Mutating an antibody Fv against a DUF4430 protein

The target is a DUF4430 domain-containing protein from Secundilactobacillus.

Target sequence: MKKIMVTLAVGMGMFGVLGGSTITASAAKVHTGIPKVFRNKTYKAKTFHEEGLASHASIKFGTKAMRYTPAFAIDVYTTYKVKYKYLGKHTYYLVGRIYGNAPEGGIPWRYKIKYYNAHKIYAKDLTFANPRYTNFIFRR

Starting Fv, heavy chain (HC) and light chain (LC), each numbered sequentially: VH: QVQLVQSGAEVKKPGASVKVSCKASGYTFTDSAMHWVRQAPGQGLEWMGYIINSNGVAKYNEKFKGKATMTSDTSASTAYMELSSLRSDDTAVYYCARYGPPSYGNLGYWGQGTTVTVSS VL: DIVMTQSPSTLSASVGDRVTITCKASQSIDKYLAWYQQKPGKAPKLLISDASKLQSGVPSRFSGSGSGTEFTLTISSLQPDDFATYFCQQSKGLRLTFGQGTKLEIK

All structures and outcomes here are computed predictions, untested by experiment.

Round 1. HC K59H+S103N, binder against the target: a predicted improvement on the starting design. HC K59 forms a salt bridge with target E51 and hydrogen bonds to its backbone. Histidine gives up the salt bridge but still hydrogen bonds to E51, and it rests against target L53. In CDR-H3, HC N103 trades the serine's contact with target F128 for packing on target A129 and a hydrogen bond to its backbone, while HC P102 gains target I107. This round cannot divide the credit. The double mutant becomes the incumbent.

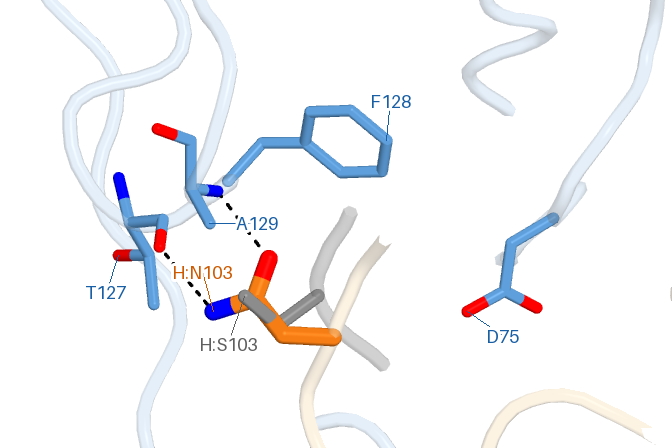
HC S103N, with the old side chain in gray, the new one in orange, and target D75, T127, F128 and A129 in blue. Dashes in these pictures mark polar contacts in a single prediction; the discussion ignores those that don't recur across predictions.

Round 2. It seems from the prediction that the HC I52M+Y104K variant binds about as strongly as the incumbent. Methionine lies against target F72, as isoleucine does. HC Y104 spans target I74, F128, N130 and Y133, whereas lysine keeps only F128. The ring's broad contact may be worth less than it looks, unless the methionine compensates. Neither mutation is kept.

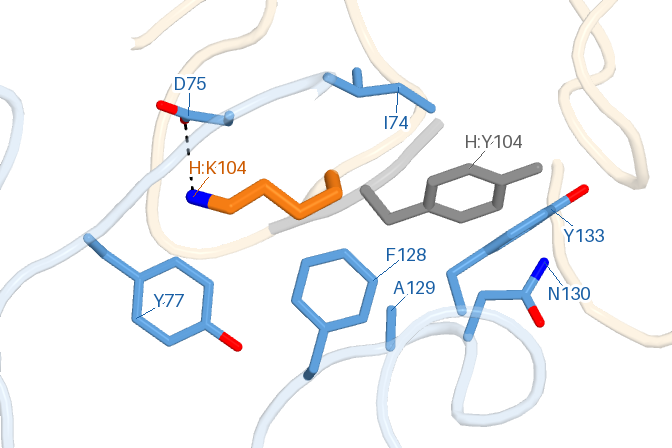
HC Y104K near target I74, F128, N130 and Y133.

Round 3. Against the incumbent, HC I52R+Y104S is predicted to make a far poorer binder. In CDR-H2, arginine replaces the nonpolar contact on target F72 with a hydrogen bond to the backbone of target A73, and in CDR-H3 serine only grazes target F128. The binder shifts, gaining backbone hydrogen bonds from HC A33 and N103 to target D75 but separating HC P102 from target I107. Lost packing at both mutated sites plausibly outweighs the new polar contacts. The incumbent stays.

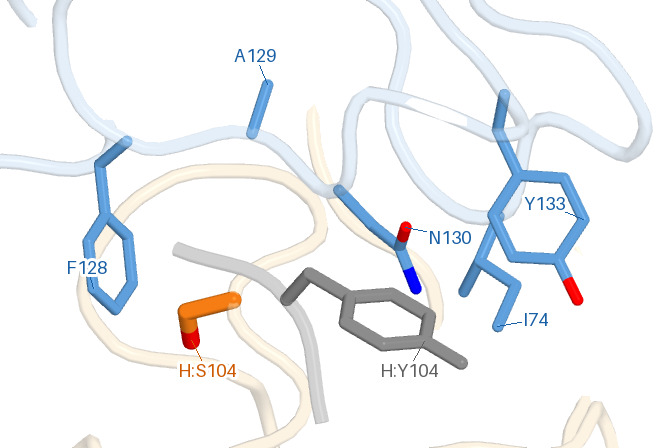
HC Y104S with target I74, F128, A129, N130 and Y133.

Round 4. HC Y50M leaves the binder's modelled hold on the target tighter than the incumbent's. The CDR-H2 tyrosine sits against target I74, which methionine scarcely reaches, so direct contact does not explain the gain. Elsewhere, LC R95 forms a salt bridge with target E51. Perhaps the slimmer, more flexible side chain lets nearby loops settle. The mutation is carried forward.

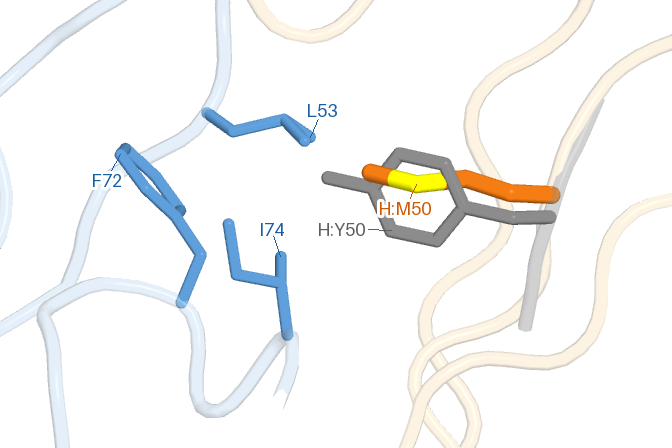
HC Y50M beside target L53, F72 and I74.

Round 5. LC K92R is likely neutral for predicted binding, relative to the incumbent. The backbone hydrogen bond at this CDR-L3 position moves from target N130 to target R132, and the new arginine lies close to that residue's like charge. Exchanging one bond for another, with possible repulsion, appears to offer nothing. Lysine stays.

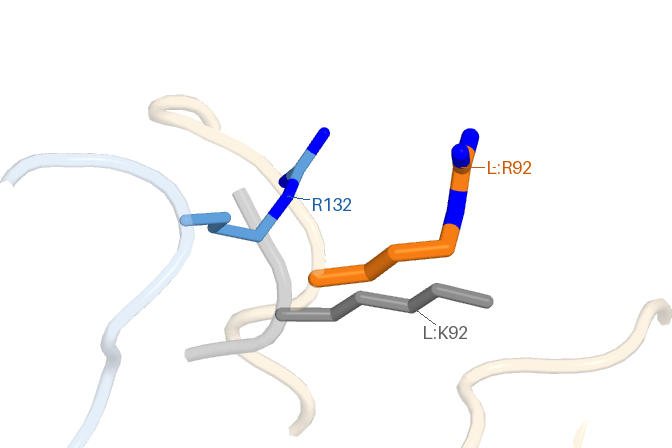
LC K92R next to target R132.

Round 6. If HC D31E+G100I goes ahead, the incumbent is expected to be the better binder by far. In CDR-H1, glutamate preserves the aspartate's salt bridge with target R67, along with its packing and backbone hydrogen bond with target V76. Neither glycine nor isoleucine at HC 100 holds a lasting target contact. CDR-H3 gains packing on target N101, W109 and T127, while LC L94 loses a backbone hydrogen bond to target E51. These changes hardly explain so large a drop. A branched residue replacing glycine may strain the loop, or the longer acid may fit poorly. Both are discarded.

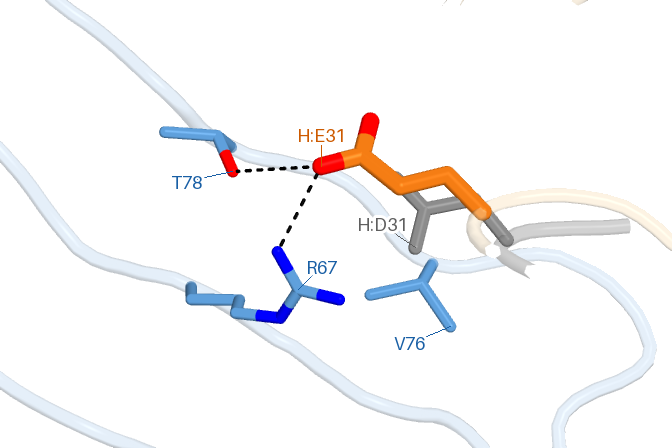
HC D31E with target R67, V76 and T78.

Round 7. HC Y104N, binder against the target: no predicted change from the incumbent. Asparagine leaves the tyrosine's partners, target I74, F128, N130 and Y133, and settles against target A129. Since this mutation comes alone, it suggests that the aromatic ring is dispensable. With no gain, the tyrosine remains.

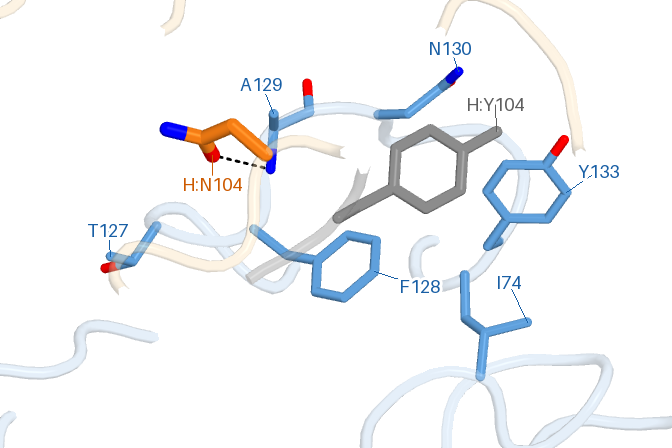
HC Y104N among target I74, F128, A129, N130 and Y133.

Round 8. It seems that the HC M50S+Y104S variant, as modelled, binds much less strongly than the incumbent. HC S50 loses even the methionine's faint contact with target I74, and HC S104 merely brushes target F128. A new hydrogen bond from HC S32 to target D75 does not rescue it. Shrinking two neighbors of target I74 may leave that patch poorly covered. HC Y104S now features in two large losses, but neither isolates it. The pair is dropped.

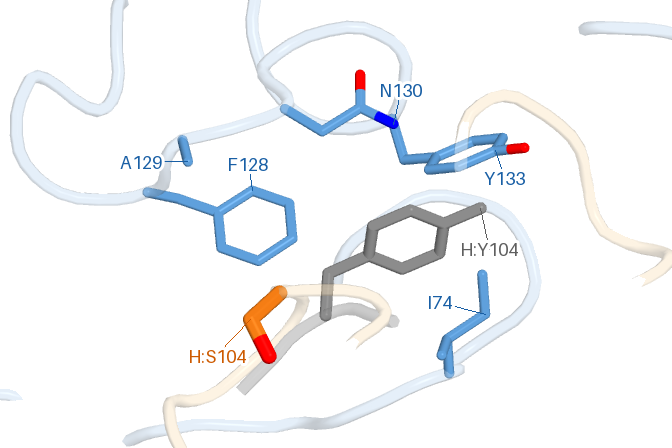
HC Y104S near target I74, F128, N130 and Y133.

Round 9. Against the incumbent, HC H59K+N103S is predicted to give a poorer binder. This undoes round 1, now with HC M50 present. Lysine regains its salt bridge with target E51 and still touches target L53, while serine lets go of most of the asparagine's contact with target W109. HC V57 gains target L53 and LC L94 gains target E50, but LC L94 and R95 both lose backbone hydrogen bonds to target E51. Histidine may share that glutamate with the light chain more easily than lysine does. The incumbent stands.

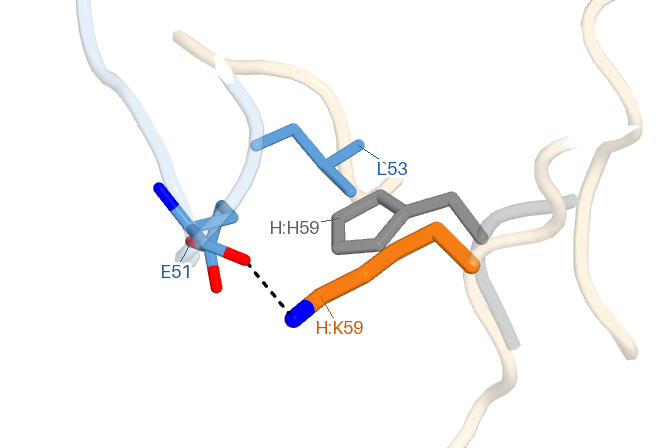
HC H59K beside target E51 and L53.

Round 10. HC Y109F leaves the computed hold on the target as it is in the incumbent. This CDR-H3 tyrosine only skims target N101 and A102, and phenylalanine makes no persistent contact. HC N103 picks up target A129. The hydroxyl appears to contribute little in this setting, and the mutation is not adopted.

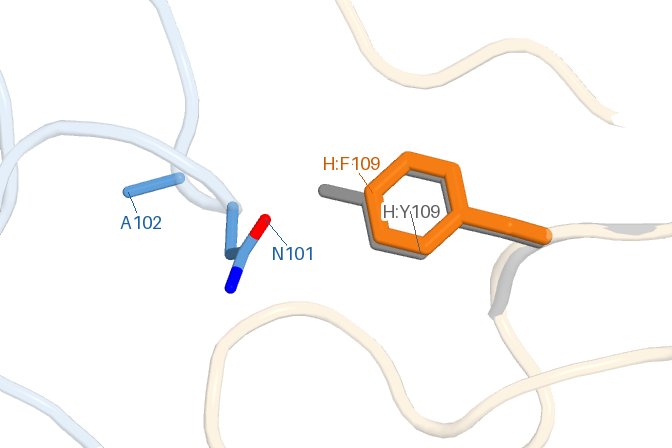
HC Y109F near target N101 and A102.

Round 11. HC N103S is likely neutral for modelled binding, relative to the incumbent. Asparagine leans on target W109, whereas serine just reaches target D75, at no evident cost. This points to HC H59K as the source of the loss in round 9 and, by inference, to histidine as the useful half of round 1. HC N103 is retained.

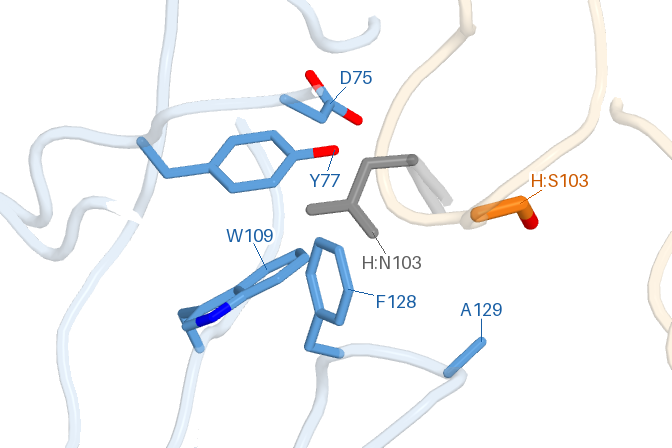
HC N103S with target D75, Y77, W109, F128 and A129.

Round 12. If HC D31L goes ahead, the incumbent is predicted to remain much the better binder. Leucine keeps both the packing and the backbone hydrogen bond with target V76, but it cannot form the salt bridge with target R67. As that is the only contact lost, the charge pair is the probable reason for the drop. Aspartate stays.

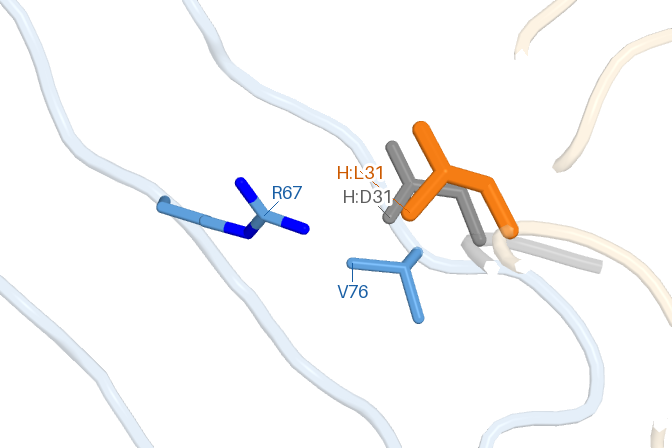
HC D31L beside target R67 and V76.

Round 13. HC D31S+Y104K, binder against the target: a large predicted regression from the incumbent. Serine also holds target V76 and loses the salt bridge with target R67. Lysine covers the tyrosine's partners I74, F128 and Y133 on the target, missing only N130. Since HC Y104K is tolerated in the round 2 pair, suspicion falls on HC 31, where polarity without charge seems insufficient. Neither mutation is kept.

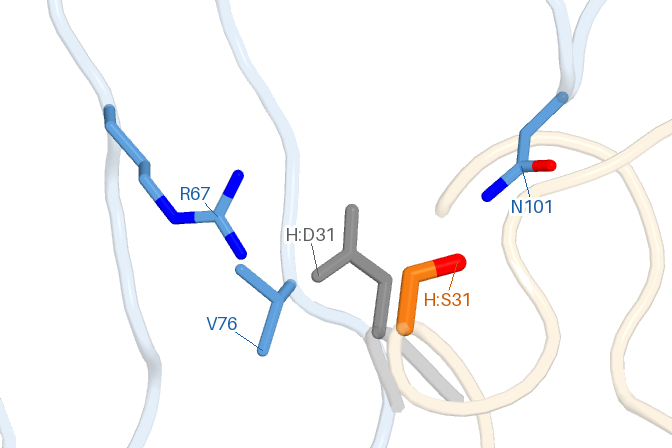
HC D31S with target R67, V76 and N101.

Round 14. It seems from the prediction that the HC R98T+LC S91A variant binds more strongly than the incumbent. At the base of CDR-H3, HC R98 makes a salt bridge with target D75 and a hydrogen bond to target N101, and threonine has no stable target contact. In exchange, HC Y27 packs against target N101, HC Y99 forms a backbone hydrogen bond to it, and HC A33 closes onto target I74. LC 91 grazes target N130 as either serine or alanine. Removing the long arginine may let the heavy chain loops seat more closely, though neither mutation is tested alone. Both are carried forward.

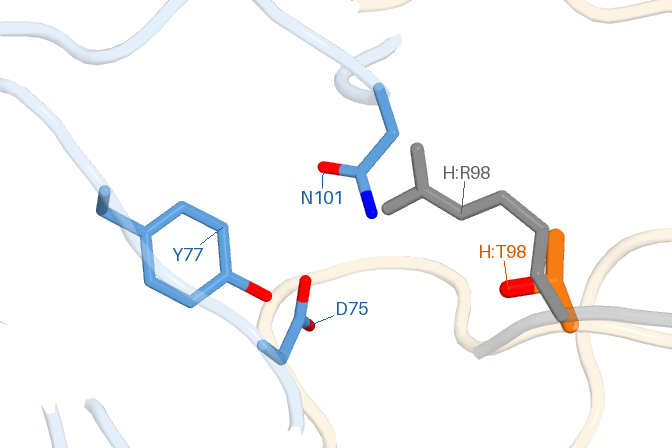
HC R98T near target D75, Y77 and N101.

The best design overall is HC Y50M+K59H+R98T+S103N with LC S91A. It is predicted to bind far better than the start, and its interface is modelled with confidence.

Final sequence: VH: QVQLVQSGAEVKKPGASVKVSCKASGYTFTDSAMHWVRQAPGQGLEWMGMIINSNGVAHYNEKFKGKATMTSDTSASTAYMELSSLRSDDTAVYYCATYGPPNYGNLGYWGQGTTVTVSS VL: DIVMTQSPSTLSASVGDRVTITCKASQSIDKYLAWYQQKPGKAPKLLISDASKLQSGVPSRFSGSGSGTEFTLTISSLQPDDFATYFCQQAKGLRLTFGQGTKLEIK

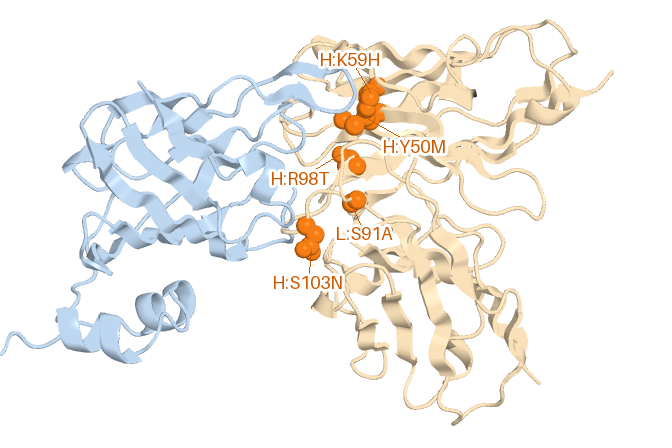
The whole final complex, with the target in pale blue, the binder in pale orange and the side chains that differ from the start as orange spheres.

The predictions most clearly favor aspartate at HC 31, paired with target R67 and backbone-bonded to target V76. At target E51 they favor HC H59 over lysine, with LC R95 supplying the salt bridge. The nonpolar patch at target F72 and I74 is covered by HC A33, I52, Y99 and Y104 and LC L94, and methionine is preferred to tyrosine at HC 50. HC P101 and P102, never varied, lie against target I107 and W109. The smaller pair of HC T98 and LC A91 is favored, with HC V2, Y27, Y99 and Y109 gathered around target N101.

There is latitude for serine at HC 103, asparagine and probably lysine at HC 104, and arginine at LC 92. The predictions argue against an uncharged HC 31, against HC D31E+G100I, and against serine at HC 104 combined with either arginine at HC 52 or serine at HC 50. They also favor judging each salt bridge separately: the one from HC 31 appears essential, while those from HC 59 and HC 98 disappear in designs predicted to bind better.